# Reading a minibinder interface on a Uma2 family endonuclease

A histidine lies in a short helical stretch of our target, a Uma2 family endonuclease from Actinomycetes, with two helices of an 89-residue minibinder resting around it. Every structure and effect here comes from a prediction model, and real binding may differ.

Target sequence: MDSLVEQLRPHLPEGHRVSLAPCLYVFPGMSRAFGPDLHVADAEATRIRSSRLPGHALSLVAELTSASTADVDRYDKVECYGVAGIPVYLLVDMQKGSLTVYTAPSPQGYQQQNTVLLGPTVNLPEPFDCPLDTSDWKA

Starting binder: SEEELEKVVEIYEKFIKKIEESDEDPDKILEEMVEAFKDNPMQHSLVKNLRKRAKKMSKEWVIFILKEMREFFKEEVELEKKKRKKKKQ

Modelled complex:
Amino acid sequence: MDSLVEQLRPHLPEGHRVSLAPCLYVFPGMSRAFGPDLHVADAEATRIRSSRLPGHALSLVAELTSASTADVDRYDKVECYGVAGIPVYLLVDMQKGSLTVYTAPSPQGYQQQNTVLLGPTVNLPEPFDCPLDTSDWKA
Amino acid sequence: SEEELEKVVEIYEKFIKKIEESDEDPDKILEEMVEAFKDNPMQHSLVKNLRKRAKKMSKEWVIFILKEMREFFKEEVELEKKKRKKKKQ
């Protein structure tokens, strides 16, 4: 996660911040709330006087999974982020040594996903438009 | 404050209704919404970002997201009311 933070930092959307701090992002109409492992969000939107942050302030979520099976909670999370219009969701599977990049959010969830083995450079789309080097992520 | 949050919710409801009643692309109405929040940095930033994303969205999806955002701030109003009642009791 620290490598991902440092690689994202120079390519953030204007006014957004990357953080590993535990924060709760809420989607009330979908009755969901999540605490992502890594989050990129609008800095102004995260200054509210509440323990709950608006989920629509997010621009990128990344999650690390070690024993990832097709868990109902994980699919529900990915669907929620896509329906909410969050541009990028990254899932790092340490057991498989893979990265899945979810993009093209829609009312039906993310319409694009690309899974690669860790090692090569992966390109993130708008609003990041940057390469990610995954060579240091191998277990 | 509760009063500021209630005003935010009212503005969301106003602009949701404008988009629902319009046959036009929501982009211009969202621009008006951004301007309505010029003195609220949090809302200005949120709606400005939504407007950018909305260029690739259907009208119905834009309305859905605005309603989600409205519901968030309606819940924040309720939380502020609970804090006020707790202090008075």
């Amino acid at each position: 996660m620290d490598s991902l933070v440092e690689q994202l930092r120079p390519h953030l959307p204007e006014g957004h911040r990357v953080s590993l701090a535990p924060c709760l992002y809420v989607f009330p109409g979908m009755s969901r709330a999540f605490g992502p492992d890594l989050h990129v969000a609008d800095a102004e939107a995260t200054r509210i006087r509440s323990s709950r942050l608006p989920g629509h302030a997010l621009s990128l979520v990344a999650e690390l999974t070690s024993a990832s099976t097709a868990d109902v909670d994980r699919y529900d999370k990915v669907e929620c982020y896509g329906v909410a219009g969050i541009p990028v969701y990254l899932l790092v599977d340490m057991q498989k040594g893979s990265l899945t990049v979810y993009t093209a959010p829609s009312p039906q969830g993310y319409q694009q996903q690309n899974t690669v083995l860790l090692g090569p450079t992966v390109n993130l789309p708008e609003p990041f438009d940057c390469p990610l080097d995954t060579s240091d992520w191998k277990a | 404050s509760e009063e500021e949050l209630e005003k935010v919710v009212e503005i969301y409801e106003k602009f949701i209704k404008k988009i629902e009643e319009s046959d036009e692309d929501p982009d211009k109405i969202l621009e008006e919404m951004v301007e309505a929040f010029k003195d609220n940095p949090m809302q200005h930033s949120l709606v400005k970002n939504l407007r950018k994303r909305a260029k690739k969205m259907s009208k119905e999806w834009v309305i859905f997201i605005l309603k989600e955002m409205r519901e968030f701030f309606k819940e924040e109003v309720e939380l502020e009311k609970k804090k006020r009642k707790k202090k008075k009791q």

Each variant changes the binder and is compared with the current lead, initially the starting design.

## 1. Positions 46 and 75

What does Leu46→Val/Glu75→Trp do?

Prediction: The variant falls far behind. In helix 3, Val46 keeps the target's Ala45 but loses Ala57. In helix 4, Trp75 adds contact with target Val26 but gives up the salt bridge to Arg52. Binder Arg53 and Ile65 also lose contacts, and either change could be responsible.

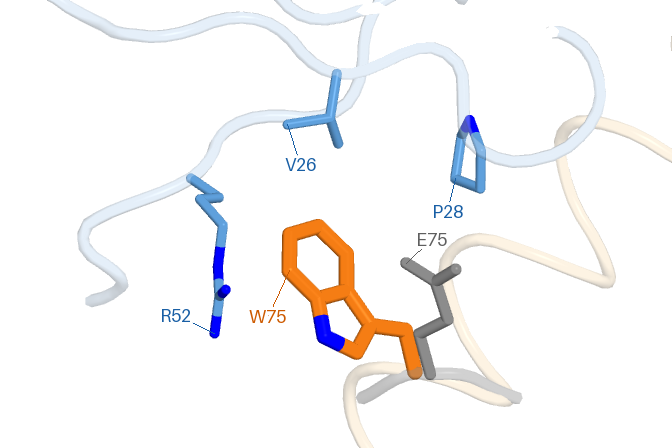
Glu75→Trp beside target Val26, Pro28 and Arg52, with the old side chain gray, the new orange and the target blue. In every panel, a dashed line is a polar contact in that particular model; the discussion ignores those that don't recur across predictions.

## 2. Position 42

How does Met42→Val fare?

Prediction: The score hardly moves. Valine loses the target's Glu44 but still covers Ala45 and Ile48, so a small nonpolar group seems sufficient.

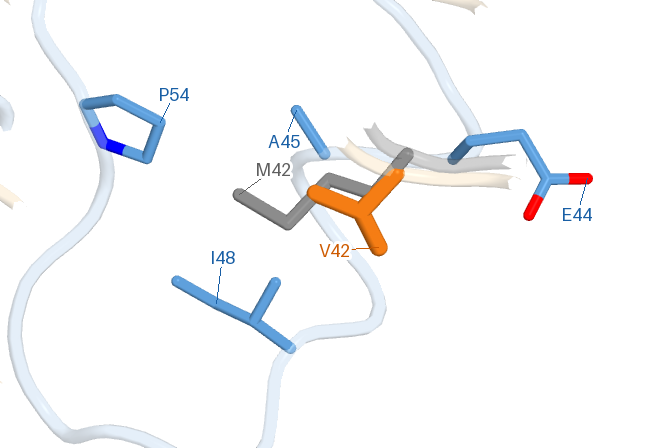
Met42→Val with target Glu44, Ala45, Ile48 and Pro54.

## 3. Positions 61 and 75

What follows from Trp61→Asp/Glu75→Gln?

Prediction: Binding becomes far less likely, and the model cannot place the binder reliably. Trp61, in helix 4, had hydrogen-bonded to the target's Val83 backbone and lain against Gly85, Pro105, Ser106 and Pro107. A small, charged aspartate seems a poor substitute, though two residues change here.

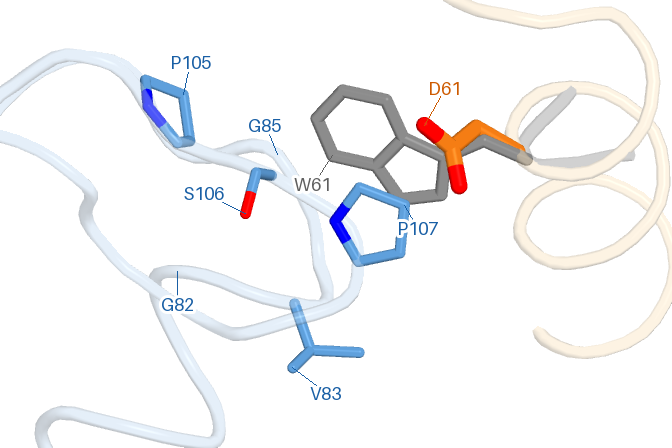
Trp61→Asp, laid onto the earlier pose, with target Gly82, Val83, Gly85, Pro105, Ser106 and Pro107.

## 4. Position 75

And Glu75→Gln alone?

Prediction: It is level with the current lead. A hydrogen bond replaces the salt bridge to target Arg52, so the charge appears dispensable. This points to Asp61 as the cause of the previous result.

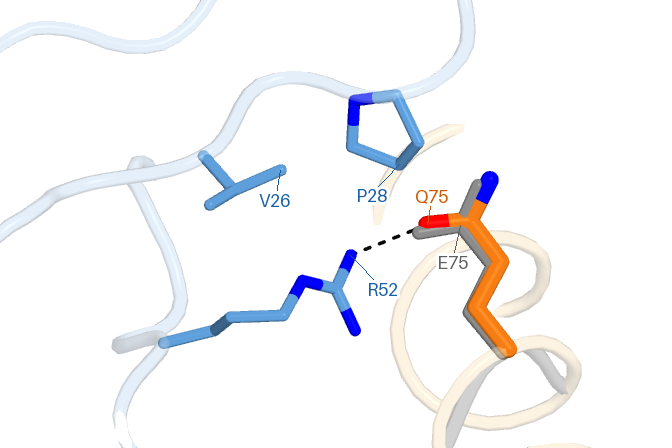
Glu75→Gln with target Val26, Pro28 and Arg52.

## 5. Position 49

Where does Asn49→Leu leave us?

Prediction: It outperforms in silico and becomes the current lead. Asparagine, in helix 3, only grazed the target's His16; leucine settles against both His16 and Ala57, plausibly burying more nonpolar surface. Binder Arg53 also gains a hydrogen bond to the target's His56 backbone.

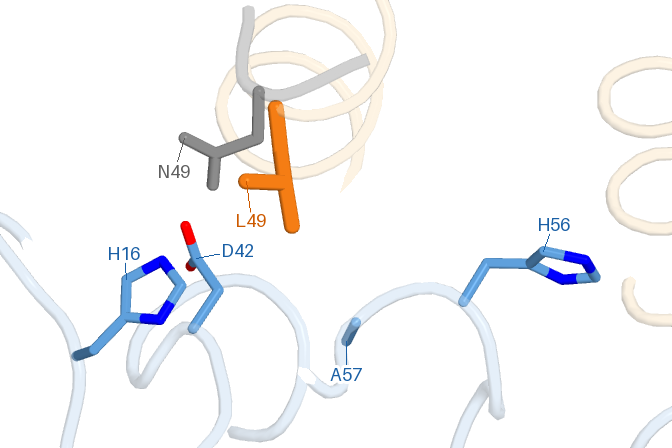
Asn49→Leu with target His16, Asp42, His56 and Ala57.

## 6. Position 53

What about Arg53→Val, further along helix 3?

Prediction: Predicted affinity decreases sharply. Arginine hydrogen-bonded to target Ser59 and the backbones of His56 and Leu58, and leaned on Pro87. Valine touches only Gly85, and its side chain cannot donate hydrogen bonds, which probably explains the loss.

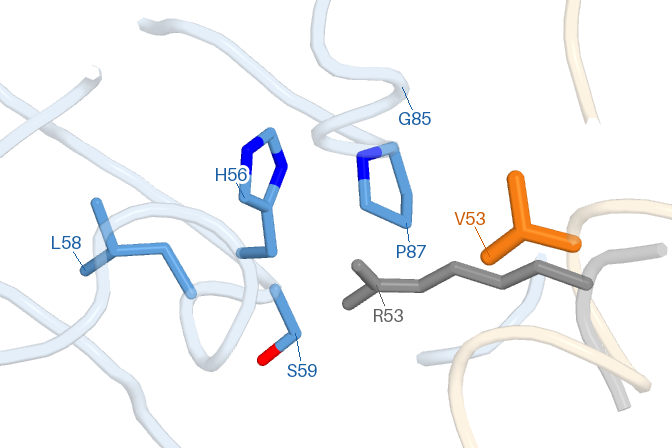
Arg53→Val with target His56, Leu58, Ser59, Gly85 and Pro87.

## 7. Position 42

How does Met42→Val behave alongside Leu49?

Prediction: Again the score is about the same. Valine keeps the target's Ala45 and Ile48 and lets go of Pro54, which binder Leu46 picks up.

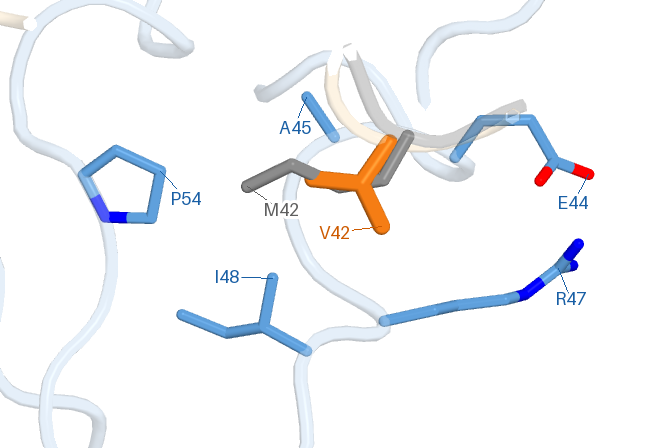
Met42→Val with target Glu44, Ala45, Arg47, Ile48 and Pro54.

## 8. Positions 33 and 42

What comes of Met33→Gln/Met42→Val?

Prediction: The model sees little difference. Position 33, in helix 2, has no lasting target contact with either side chain, and Val42 again covers target Ala45 and Ile48.

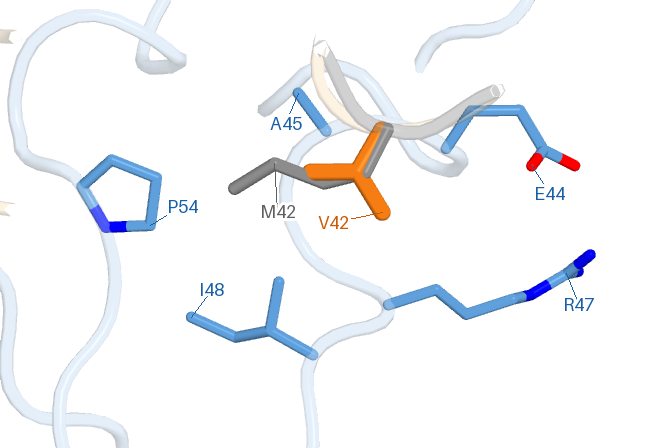
Met42→Val near target Glu44, Ala45, Arg47, Ile48 and Pro54.

## 9. Position 43

What is the effect of Gln43→Asn?

Prediction: It ties with the current lead. Neither amide engages the target from this spot in helix 3. Binder Ser45 loses its hydrogen bond to target Asp42 at no evident net cost.

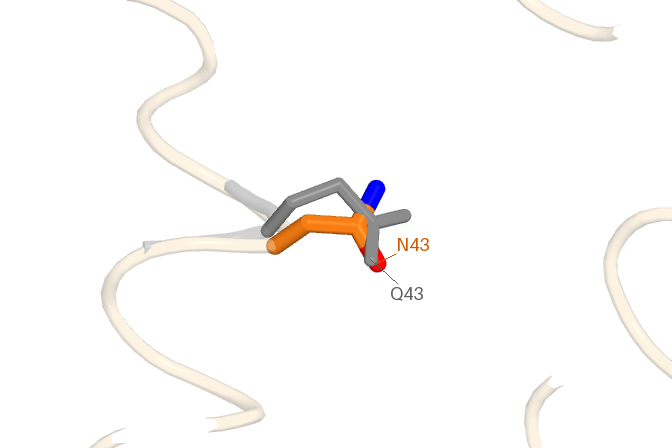
Gln43→Asn, with no target residue near enough to draw.

## 10. Positions 68 and 75

How does Glu68→Asp/Glu75→Gln compare?

Prediction: The pair is superior by the score, and both changes are kept. In helix 4, the shorter Asp68 retains the hydrogen bond to the target's Gly29 backbone, trades the one to Met30 for one to His56, and contacts Phe27. Gln75 hydrogen-bonds to target Arg52. Since Gln75 was neutral earlier, Asp68 is the likelier contributor, but it is never tested alone.

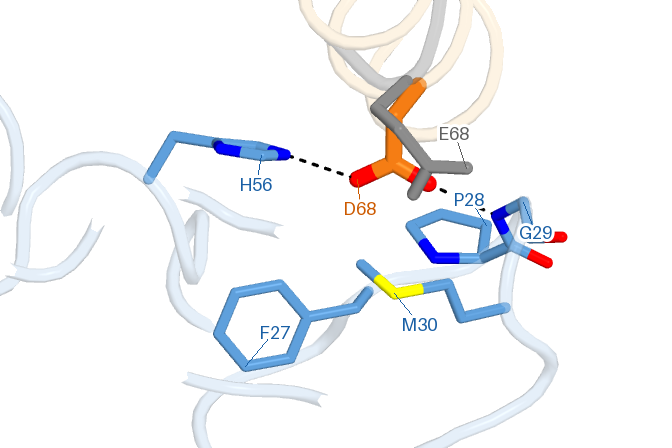
Glu68→Asp with target Phe27, Pro28, Gly29, Met30 and His56.

## 11. Position 69

What happens next door, with Met69→Ile?

Prediction: Predicted affinity holds steady. Both side chains rest on the target's His56, which seems to accept either nonpolar shape.

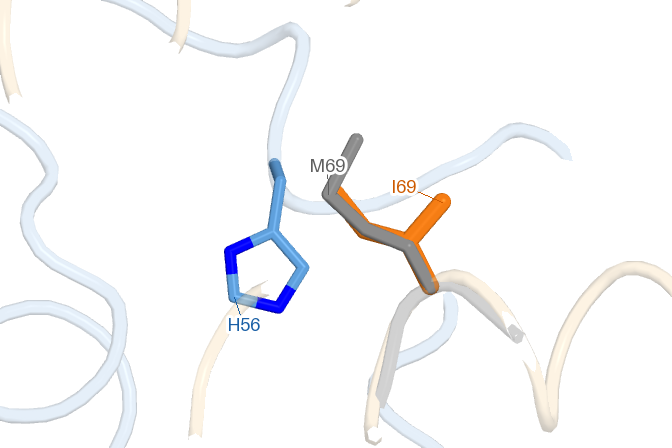
Met69→Ile with target His56.

## 12. Positions 49 and 72

Where does Leu49→Val/Phe72→Met land?

Prediction: It underperforms in silico. Val49 touches the target's Asp42 instead of Ala57. In helix 4, Phe72 spanned target Val26, Pro28, Ile48, Arg52, Leu53 and Pro54, whereas methionine misses Ile48 and Arg52. Either loss could matter.

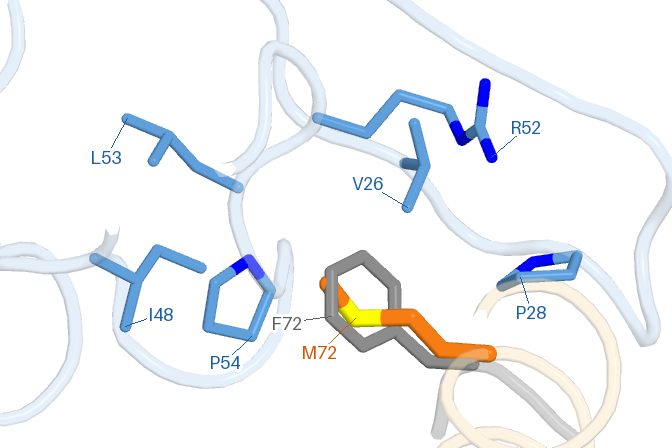
Phe72→Met with target Val26, Pro28, Ile48, Arg52, Leu53 and Pro54.

## 13. Position 49

What of the isomer swap Leu49→Ile?

Prediction: Isoleucine is inferior by the score. Like valine, it leaves target Ala57 for Asp42, and binder Arg53 loses its bond to target Ser59. Both side chains branch close to the backbone, which may keep them from filling leucine's place.

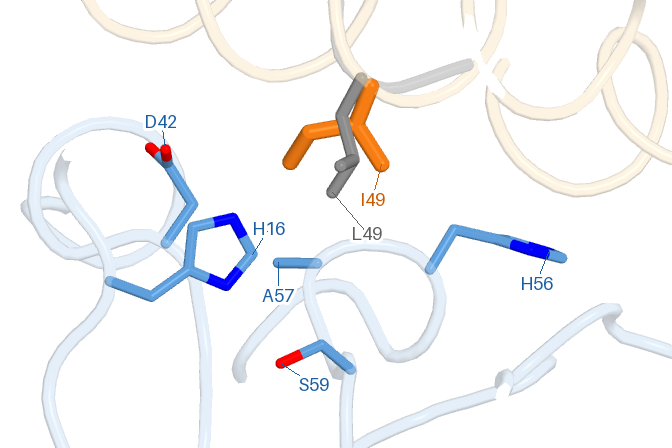
Leu49→Ile with target His16, Asp42, His56, Ala57 and Ser59.

## 14. Position 72

What does the added hydroxyl of Phe72→Tyr do?

Prediction: The variant is less likely to bind, by the model. Tyrosine hydrogen-bonds to the target's Arg52 backbone but loses Val26 and Ile48, while binder Glu76 loses its bond to target Ser50. The new polar contact apparently does not repay those losses.

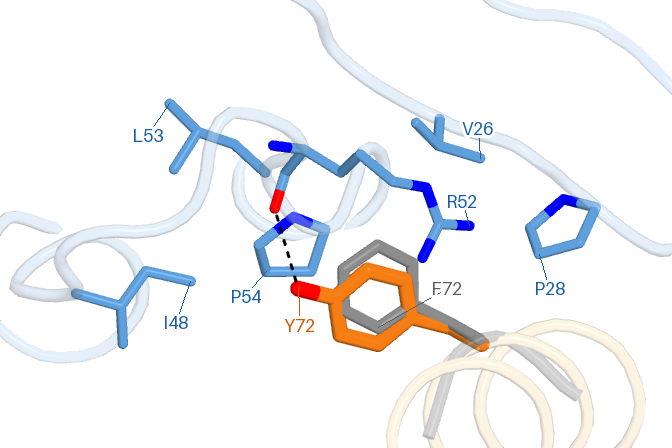
Phe72→Tyr with target Val26, Pro28, Ile48, Arg52, Leu53 and Pro54.

## 15. Positions 10 and 60

How do the charge reversals Glu10→Lys/Glu60→Lys play out?

Prediction: The score is essentially unchanged. These positions, in helices 1 and 4, make no sustained target contact with either charge.

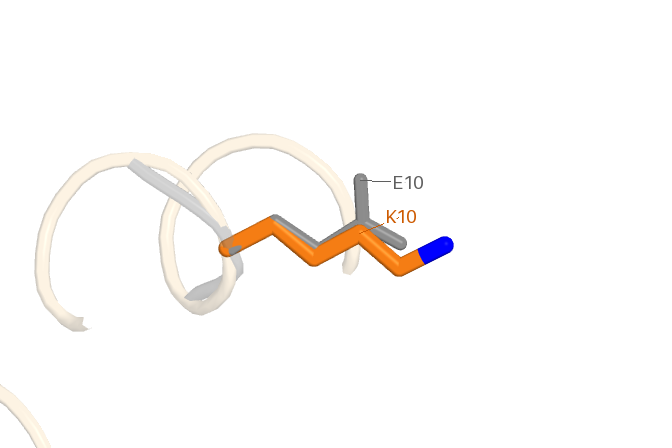
Glu10→Lys, with no target residue within drawing range.

## 16. Positions 50 and 79

What should we expect of Leu50→Asn/Leu79→Ile?

Prediction: The variant comes out ahead, and both changes are carried forward. Leu50, in helix 3, had no consistent target contact, but asparagine hydrogen-bonds to the target's His56 backbone. Ile79, in helix 4, rests on target Arg52 as leucine did, and binder Ile65 gains target Ala84. The new bond is an attractive explanation, but the two changes are not separated.

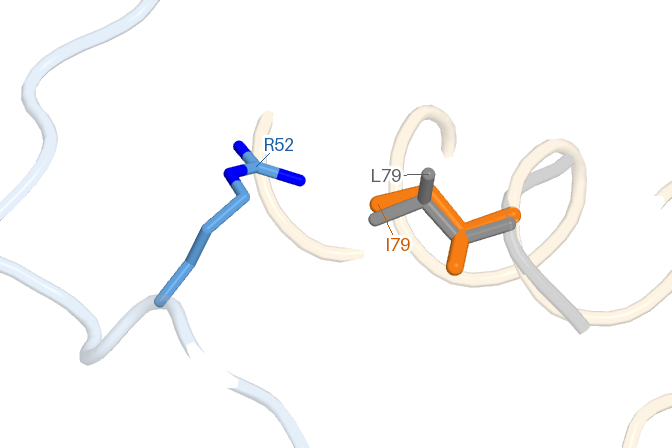
Leu79→Ile with target Arg52.

## 17. Positions 49 and 71

And Leu49→Ile/Glu71→Arg?

Prediction: Predicted affinity decreases. Ile49 again misses target Ala57, this time touching His16, while Arg71 in helix 4 contacts target Pro28 as glutamate did. Isoleucine's earlier showing makes it the suspect, without clearing arginine.

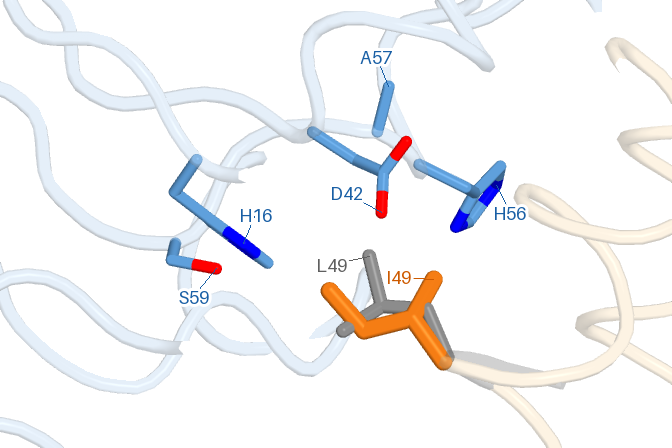
Leu49→Ile near target His16, Asp42, His56, Ala57 and Ser59.

## 18. Position 1

What does Ser1→Gly do at the amino terminus?

Prediction: It outperforms in silico and becomes the current lead. Neither residue has a stable target contact, so the interface does not explain the gain.

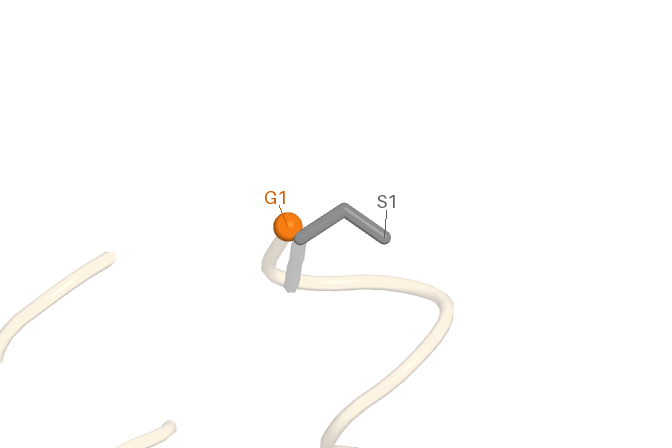
Ser1→Gly, with no target residue close enough to show.

## 19. Positions 53 and 69

How does Arg53→Ile/Met69→Arg fare?

Prediction: It is far inferior by the score, with no dependable binding pose. Isoleucine cannot supply arginine's hydrogen bonds to target His56, Leu58 and Ser59, echoing the valine result. Arg69 also puts a charge where methionine lay on target His56, and may share the blame.

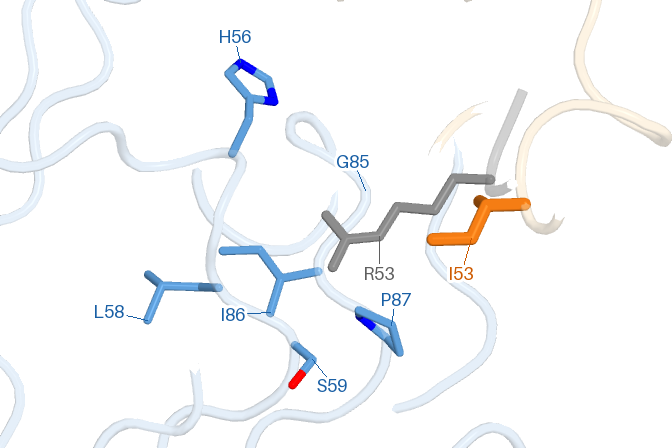
Arg53→Ile with target His56, Leu58, Ser59, Gly85, Ile86 and Pro87.

## What this target wants

The best design is variant 18, carrying Ser1→Gly/Asn49→Leu/Leu50→Asn/Glu68→Asp/Glu75→Gln/Leu79→Ile. It comes out far ahead of the start in the prediction, with a confidently modelled interface.

Final binder: GEEELEKVVEIYEKFIKKIEESDEDPDKILEEMVEAFKDNPMQHSLVKLNRKRAKKMSKEWVIFILKDMREFFKQEVEIEKKKRKKKKQ

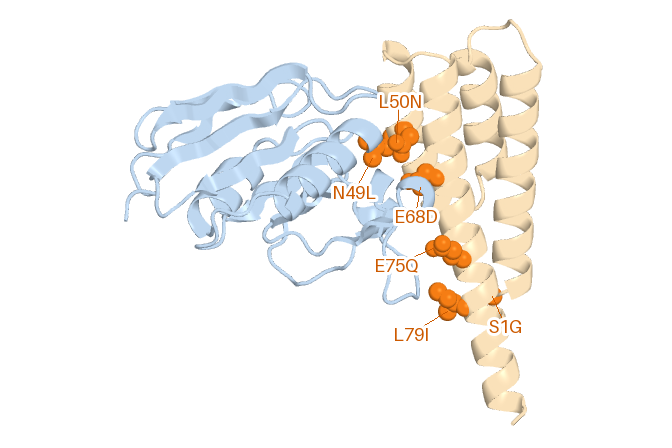
The final complex, target pale blue and binder pale orange, with side chains that differ from the start as orange spheres.

On binder helix 3, the predictions favor Arg53 for hydrogen bonding along the target's His56 to Ser59 stretch, and Leu49 against target Ala57. On helix 4, they favor Trp61 across the target's Gly85 and Pro105 to Pro107, and Phe72 in the largely nonpolar patch formed by target Val26, Pro28, Leu53 and Pro54. Short polar side chains, binder Asn50 and Asp68, appear to suit target His56, though each arrived with another change.

Binder positions 42 and 69 accept the other nonpolar residues tried, and position 75 takes glutamate or glutamine opposite target Arg52. The predictions argue against small nonpolar replacements for Arg53, early branching at 49, tyrosine at 72 and, by inference, aspartate at 61.